Designing an Antibody Fv Against a Mycobacterial DUF3060 Protein

The target is a DUF3060 domain-containing protein from Mycobacteriaceae.

Target sequence, whose residues carry no prefix: MNWTTVAGALATCVVTIAVTPAAPPPAAHAKNGDTHVTGQGLEQTLDCNESTLIVNGTSNIVTAKGTCWAVTVMGSSNTVVADTVVNDITVYGWDATVFYKNGDPFIWDRGRELGMVNRIQRVGP

Starting Fv, numbered sequentially along its heavy (H:) and light (L:) chains: VH: QVQLQQSGAELVKPGASVKISCKASGVTFTDYFMNWVKQRPGKGLEWIGQIDPGSGYANYNGKFKGKATLTADKSSSTAYMQLSSLSSEDSAVYFCARIPKHEEYIGMDYWGQGTSVTVSS VL: DIQMTQTTSSLSASLGDRVTISCRASQDIQGFLNWYQQKPDGTVKLLIYYADNLQSGVPSRFSGSGSGTDYSLTISNLEQEDIATYFCQQDLRFPLTFGGGTKLEIK

Computed backbone of the complex, before any changes:
Amino acid sequence: MNWTTVAGALATCVVTIAVTPAAPPPAAHAKNGDTHVTGQGLEQTLDCNESTLIVNGTSNIVTAKGTCWAVTVMGSSNTVVADTVVNDITVYGWDATVFYKNGDPFIWDRGRELGMVNRIQRVGP
Amino acid sequence: QVQLQQSGAELVKPGASVKISCKASGVTFTDYFMNWVKQRPGKGLEWIGQIDPGSGYANYNGKFKGKATLTADKSSSTAYMQLSSLSSEDSAVYFCARIPKHEEYIGMDYWGQGTSVTVSS
Amino acid sequence: DIQMTQTTSSLSASLGDRVTISCRASQDIQGFLNWYQQKPDGTVKLLIYYADNLQSGVPSRFSGSGSGTDYSLTISNLEQEDIATYFCQQDLRFPLTFGGGTKLEIK
């Protein structure tokens, strides 16, 4: 079979995630399901423990240690500082800030598609 | 070459409004958030707010809601800040400063030269 | 709001000295701390971002350090052109906030 036999190595020109095969990718799915933080003005430090971190509400600050499979941010004015994000960072809200240090996640700013202002940035050169 | 050129000094009366401008050149205007910062004489710096020139959406420091209004004109690559109901506390130098919208975090990497606003009776 | 404090408002030093300017945040800002230089003519430029990253074009005698709530800017081998006021600024959370500034003078 043509290029499809490179599945797992390189289905080549349609890969939406720019992760090289030489680095072992994290697990293909979240091992520990979802981690939810919902509130107003909460300030939490947690171990993501390979879950999908989901933050909703208003003005929360979440520090996610370890490895997050993914980060999803809703609501308004929420801040996430993540050590490692594997699969994706998706933002639906506004005035959100997501900083991440490691990983090569797919970034999808759905709020910006609706004219909202969000920051999703890698930190540390 | 990147430049943020601000409008000239303003001498205004209490109760009036003033609108100051910040023209960007040498870059694509919509690739940056434009921030505004107040500096009173002998005082530190206060962040006023930030505008996305692409969408026109602005985020304000609560201390300046109702005082400052941020706008942007994409066709002229110019950001504006209007200050209303001026009082002596509004006498300050006002800076524009940009933050790039690119993936890697940086701070306010370019600043305008500042615009002095003096409110006198 | 996160309050930024520079307890030293004015500092005098000699050419060639090592100078350290301190900045404290009211809560852990996780390294999201920038340093700005304002020259006597009022012009402002970024020196250090994310605690210890040197901005392009800034001399290597400038360095940043710190974590948590306590941060420092160090100028080694002080030069005449370093006469300025130095501001720290946190960028973890809106509203963005600045320290009160530290004015550096040469004896």

All structures and binding effects here are inferred by computation rather than observed in experiments.

Round 1. Problem: Does H:Y57V cost us anything in binding to the target? Solution: No, predicted binding holds about level. H:Tyr57, in CDR-H2, rests against the target's loop residue Val117. Valine keeps that contact and adds Gly115, while H:Ser55 loses its hold on Gly115, including a hydrogen bond. The changes may roughly cancel, and the starting design remains the parent sequence.

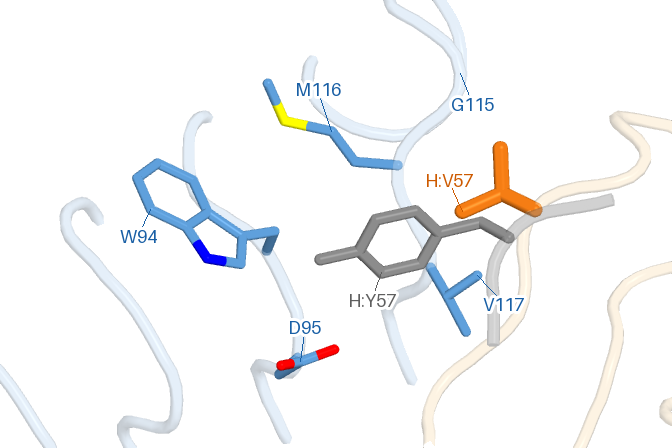
H:Y57V near Asp95, Gly115 and Val117, with the old side chain gray, the new one orange and target residues blue. In every panel, a dashed line is a polar contact in that particular model; the description keeps to bonds found in a majority of the models.

Round 2. Problem: What's the likely effect of H:Y57F/H:N59Y/L:Q27H? Solution: Likely a loss in binding. H:Phe57 still meets Val117, and H:Tyr59 leans on Asp95, which asparagine only grazed. L:His27, in CDR-L1, gives up faint contacts with Glu43 and Ile61. Elsewhere H:Tyr105 reaches Arg119, but two hydrogen bonds disappear: L:Asp91's backbone to Arg119, and L:Arg93 to the backbone of Ser59. Those losses may matter, though no single mutation can be blamed. The parent sequence stays.

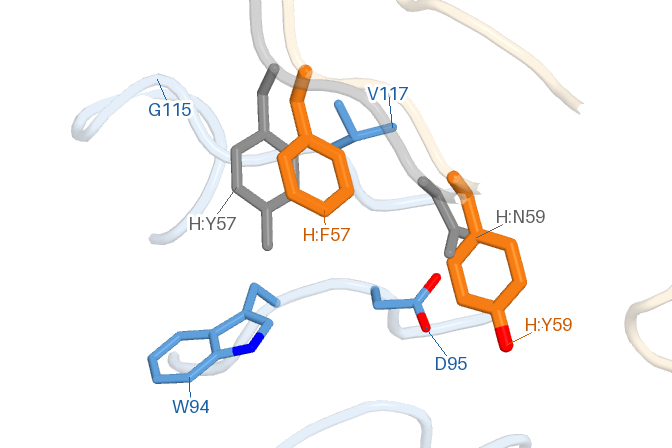
H:Y57F/H:N59Y near Trp94, Asp95, Gly115 and Val117.

Round 3. Problem: Say whether H:E104I hurts or helps binding. Solution: It is predicted to hurt, and is dropped. Both glutamate and isoleucine at this CDR-H3 position only brush Gln121 and Arg122, so the contacts do not explain the loss. An acid may simply suit the neighborhood of positive Arg122 better than a hydrocarbon does.

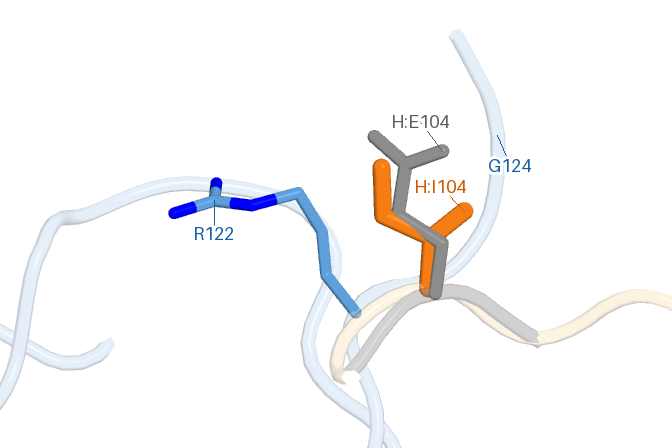
H:E104I beside Arg122 and Gly124.

Round 4. Problem: Does L:L92W cost us anything? Solution: Yes, predicted binding falls sharply. L:Leu92, in CDR-L3, lightly touches Thr79, Val81, Phe99 and Arg119, all on target strands. With tryptophan, the Fv cannot be placed reliably on the target. The double ring may be too bulky for this spot, and leucine stays.

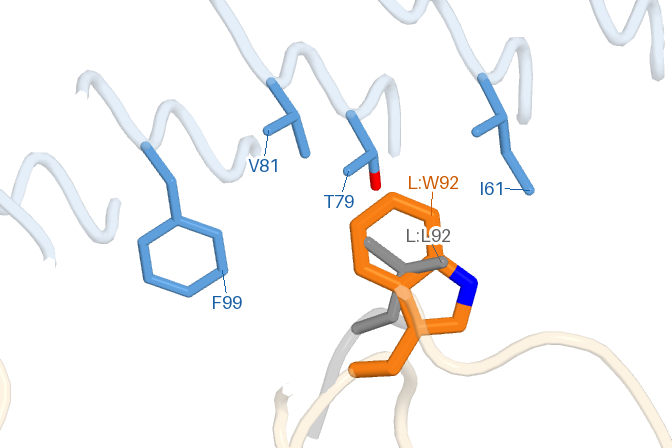
L:L92W among Ile61, Thr79, Val81 and Phe99.

Round 5. Problem: What's the likely effect of H:H102G? Solution: Likely a gain in binding. H:His102, in CDR-H3, has no lasting contact with the target, whereas glycine hydrogen-bonds to Gln121 through its backbone. Shedding the side chain may let the loop settle against this strand, outweighing the loss of H:Ser55's hydrogen bond to Gly115. This variant becomes the parent sequence.

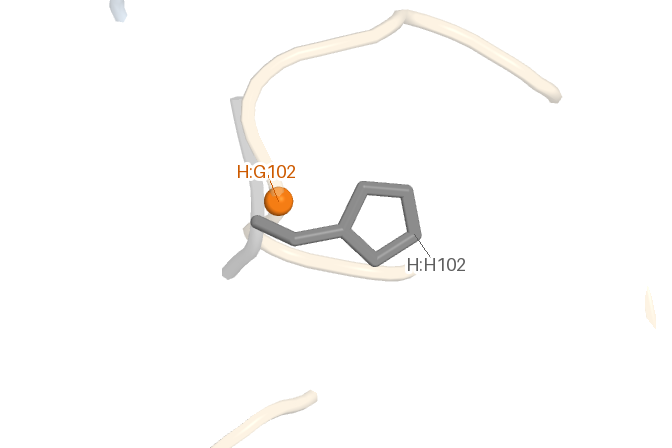
H:H102G, with no target residue near enough to draw.

Round 6. Problem: Do the mutations H:G102D/L:Q30F/L:F94R hurt or help? Solution: They hurt predicted binding badly. H:Asp102 retains the backbone bond to Gln121. In CDR-L1, L:Phe30 lies against Thr63, but loses glutamine's hydrogen bond to it and the contact with Val81. In CDR-L3, L:Arg94 replaces a phenylalanine that has no stable contact in this parent sequence. It forms a salt bridge with Asp95 and bonds to Val117's backbone, yet sits close to the equally positive Arg119. Repulsion and the lost Thr63 bond are both plausible culprits, and none of the three mutations is kept.

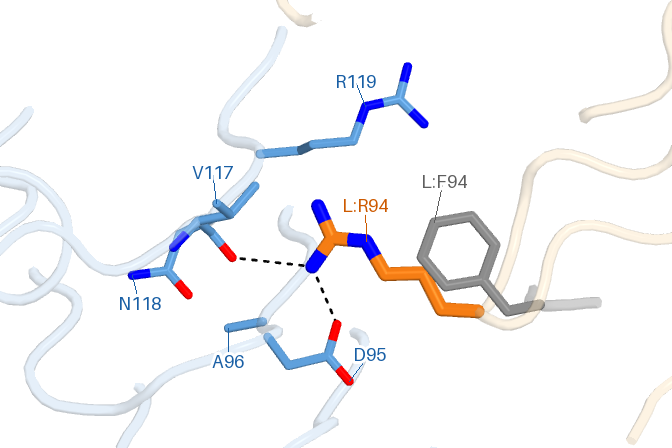
L:F94R near Asp95, Val117 and Arg119.

Round 7. Problem: Does H:F33M/H:D52T/H:N59F cost us binding? Solution: Yes, the predicted loss is large. H:Phe33 in CDR-H1 and H:Asp52 in CDR-H2 both press against Val117, while H:Asn59 skims Asp95. The variant has no dependable modelled position, so its contacts cannot be read. Changing two of Val117's partners at once may spoil their fit around it. The parent sequence stands.

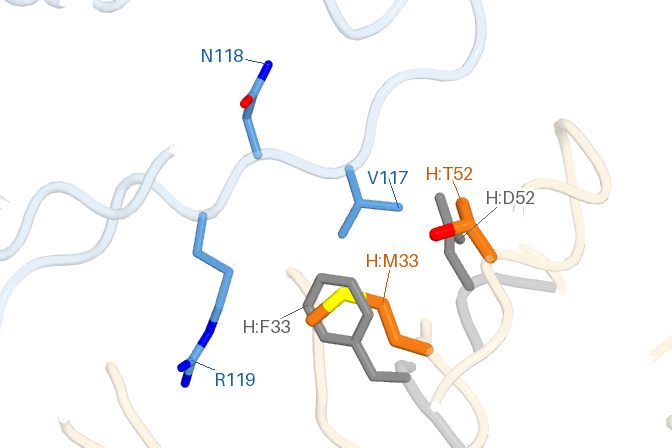
H:F33M/H:D52T beside Val117, Asn118 and Arg119.

Round 8. Problem: What's the likely effect of H:D52E/L:Y50W/L:L92R? Solution: Likely a severe loss in binding. The mutations lengthen an acid touching Val117, enlarge the CDR-L2 ring lying over Val123 and Gly124, and put a charge beside nonpolar Val81 and Phe99. No trustworthy binding arrangement emerges. Crowding or the misplaced charge could be responsible, and the set is discarded.

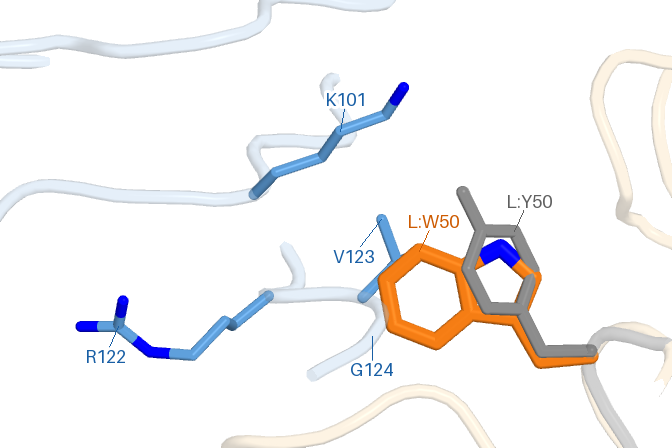
L:Y50W near Lys101, Arg122, Val123 and Gly124, with the variant laid onto the earlier design's pose.

Round 9. Problem: Say whether L:L92S hurts or helps. Solution: It hurts, by a wide predicted margin. Leucine's light contacts with Thr79, Val81 and Phe99 shrink to Thr79 alone, and L:Gln30 loses its hydrogen bond to Thr63. Taken with tryptophan's result, this suggests that the site needs a medium-sized nonpolar side chain, however loosely it seems to touch. Leucine stays.

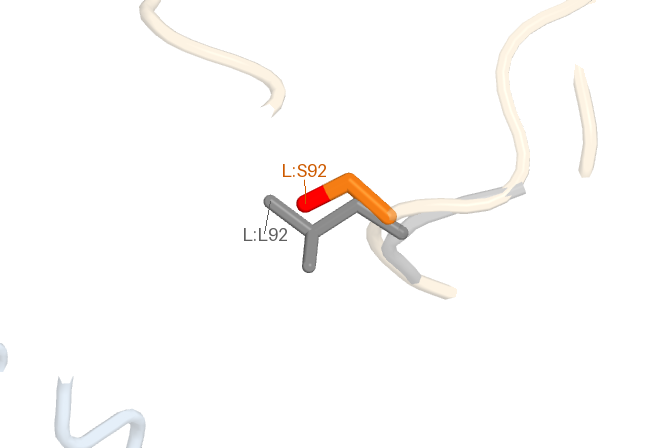
L:L92S, with the old binder laid onto the new pose and no target residue close enough to show.

Round 10. Problem: Does H:E103P cost us anything? Solution: No, it gains predicted binding. Glutamate and proline make the same backbone-to-backbone hydrogen bond from CDR-H3 to Arg122, and H:Phe33 now also reaches Arg119. Proline restricts backbone motion and might steady the loop, though the contacts at this position show no reason for the gain. H:Pro103 joins the parent sequence.

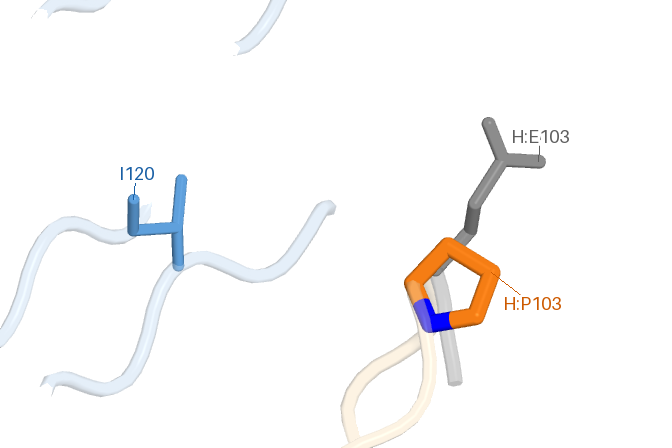
H:E103P near Ile120.

Round 11. Problem: What's the likely effect of H:Y105D? Solution: Likely a steep loss in binding. H:Tyr105, in CDR-H3, covers Phe99, Arg119, Gln121 and Val123 while its backbone pairs with that of Arg122. With aspartate, the modelled complex becomes uncertain. A short, charged side chain presumably cannot replace a broad ring on this partly hydrophobic surface, even with arginines nearby. Tyrosine is retained.

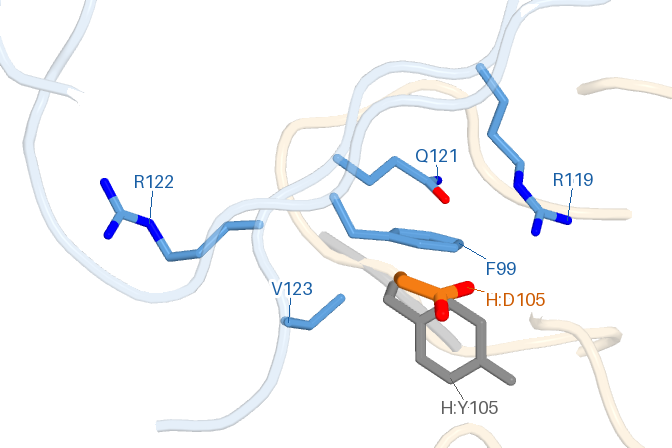
H:Y105D among Phe99, Arg119, Gln121, Arg122 and Val123.

Round 12. Problem: Does H:N59A hurt or help? Solution: It is predicted to hurt greatly. In the current parent sequence, H:Asn59 hydrogen-bonds to Asp95, whereas alanine has no polar group and makes no lasting contact. Losing that bond probably contributes, though it may not explain so large a drop. Asparagine stays.

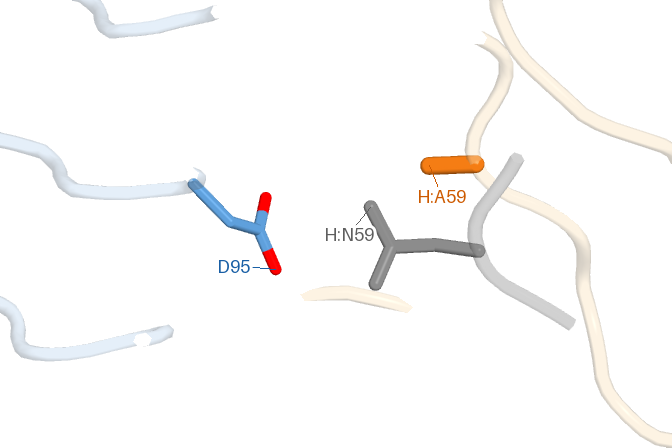
H:N59A beside Asp95.

Round 13. Problem: Does L:Q30N cost us binding? Solution: Yes, the prediction is for weaker binding. L:Gln30 hydrogen-bonds to Thr63, while asparagine merely grazes Thr63, Val81 and Lys101. It offers the same amide on an arm one carbon shorter, apparently too short to make the bond. Glutamine is kept.

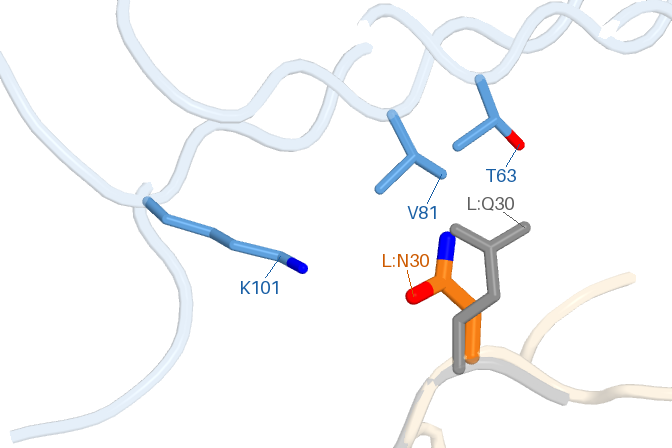
L:Q30N near Thr63, Val81 and Lys101.

Round 14. Problem: What's the likely effect of H:E104D/L:R93L/L:F94Y? Solution: Likely a gain in binding. H:Asp104 keeps the negative charge but touches Arg122 more lightly. L:Leu93 gives up arginine's salt bridge with Glu43, keeps Ile61 and adds Thr79, a surface suited to a branched nonpolar side chain. L:Tyr94 lies against Arg119, where phenylalanine only skimmed Asp95. The backbones of L:Asp91 and L:Leu92 also gain hydrogen bonds to Arg119. Meanwhile H:Phe33 and H:Tyr105 let go of Arg119, and H:Asn59 loses its Asp95 bond, which is evidently not always required. A closer fit of CDR-L3 may explain the gain, but no mutation earns the credit alone. All three enter the parent sequence.

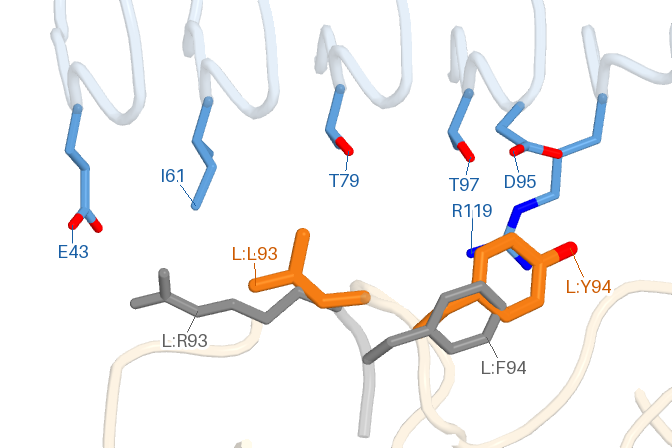
L:R93L/L:F94Y near Glu43, Ile61, Thr79, Asp95 and Arg119.

Round 15. Problem: Say whether H:P103E hurts or helps. Solution: Neither, as predicted binding is about the same. Restoring glutamate preserves the backbone bond to Arg122. Proline's earlier advantage therefore seems to depend on the surrounding sequence, and the backbone may matter more here than the side chain. The parent sequence keeps proline.

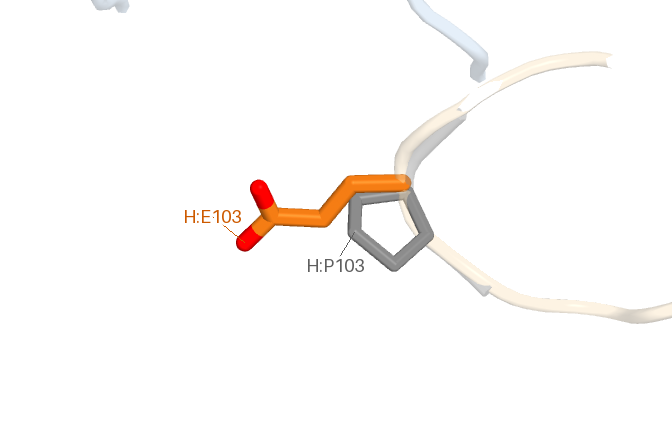
H:P103E, with no target residue within drawing range.

Round 16. Problem: Does L:Y94D cost us anything? Solution: Yes, predicted binding declines. Tyrosine rests against Arg119, while aspartate, despite its complementary charge, finds no stable partner. H:Tyr105 regains Arg119, but L:Asp91 loses its backbone bond to that residue, and H:Tyr57 loses the hydrogen bond and packing it has with Asp95 in the parent sequence. A ring seems to suit this spot between an arginine and an aspartate better than a charge does. Tyrosine stays.

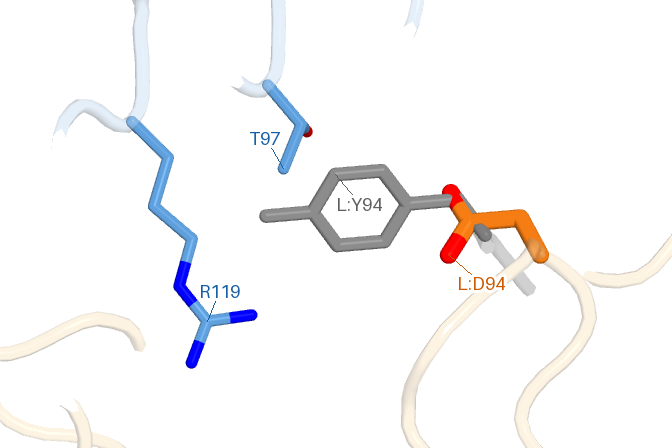
L:Y94D near Thr97 and Arg119.

Round 17. Problem: What's the likely effect of H:G102R? Solution: Likely a loss in binding. Glycine's backbone bond to Gln121 gives way to a glancing contact. Histidine also lacked this bond while aspartate kept it, suggesting that larger side chains hold the loop away from the strand. Glycine is retained.

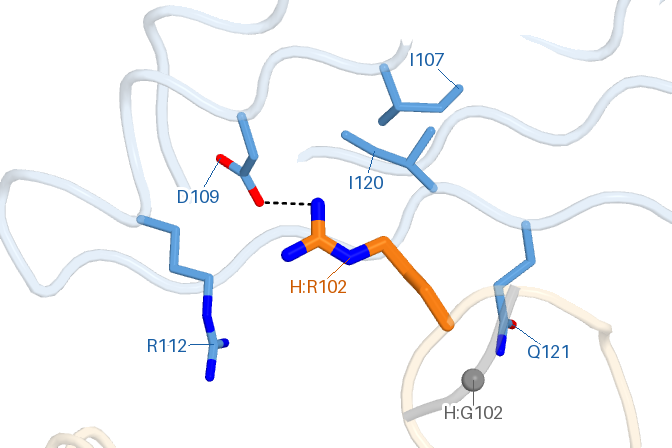
H:G102R near Asp109, Arg112, Ile120 and Gln121.

The best design comes from round 14 and carries H:H102G/H:E103P/H:E104D/L:R93L/L:F94Y. It is predicted to bind far better than the starting Fv, with a confidently modelled interface.

Final sequence: VH: QVQLQQSGAELVKPGASVKISCKASGVTFTDYFMNWVKQRPGKGLEWIGQIDPGSGYANYNGKFKGKATLTADKSSSTAYMQLSSLSSEDSAVYFCARIPKGPDYIGMDYWGQGTSVTVSS VL: DIQMTQTTSSLSASLGDRVTISCRASQDIQGFLNWYQQKPDGTVKLLIYYADNLQSGVPSRFSGSGSGTDYSLTISNLEQEDIATYFCQQDLLYPLTFGGGTKLEIK

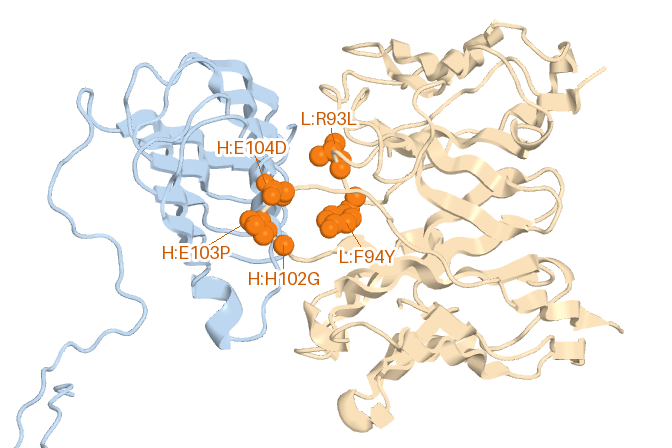
The whole final complex, with the target pale blue, the binder pale orange and side chains that differ from the start as orange spheres.

What does this target want from a binder? The predictions favor a CDR-H3 whose backbone bonds to Gln121 and Arg122, with glycine at H:102, proline or glutamate at H:103, and probably an acid at H:104. They favor aromatic cover for the patch around Phe99 and Val123, supplied by H:Tyr105, L:Phe32 and L:Tyr50. In CDR-L3, the preferred arrangement surrounds Arg119 with a salt bridge from L:Asp91, backbone bonds from L:Asp91 and L:Leu92, and a ring at L:94, while L:Leu93 covers Ile61 and Thr79. Glutamine at L:30 has the reach for Thr63. H:Phe33, H:Asp52 and H:Tyr57 hold Val117, and asparagine is preferred at H:59, near Asp95.

The predictions argue against a much larger or smaller side chain at L:92, bulk at H:102, a shorter amide at L:30, and trading the rings at H:105 or L:94 for acids merely because an arginine is nearby.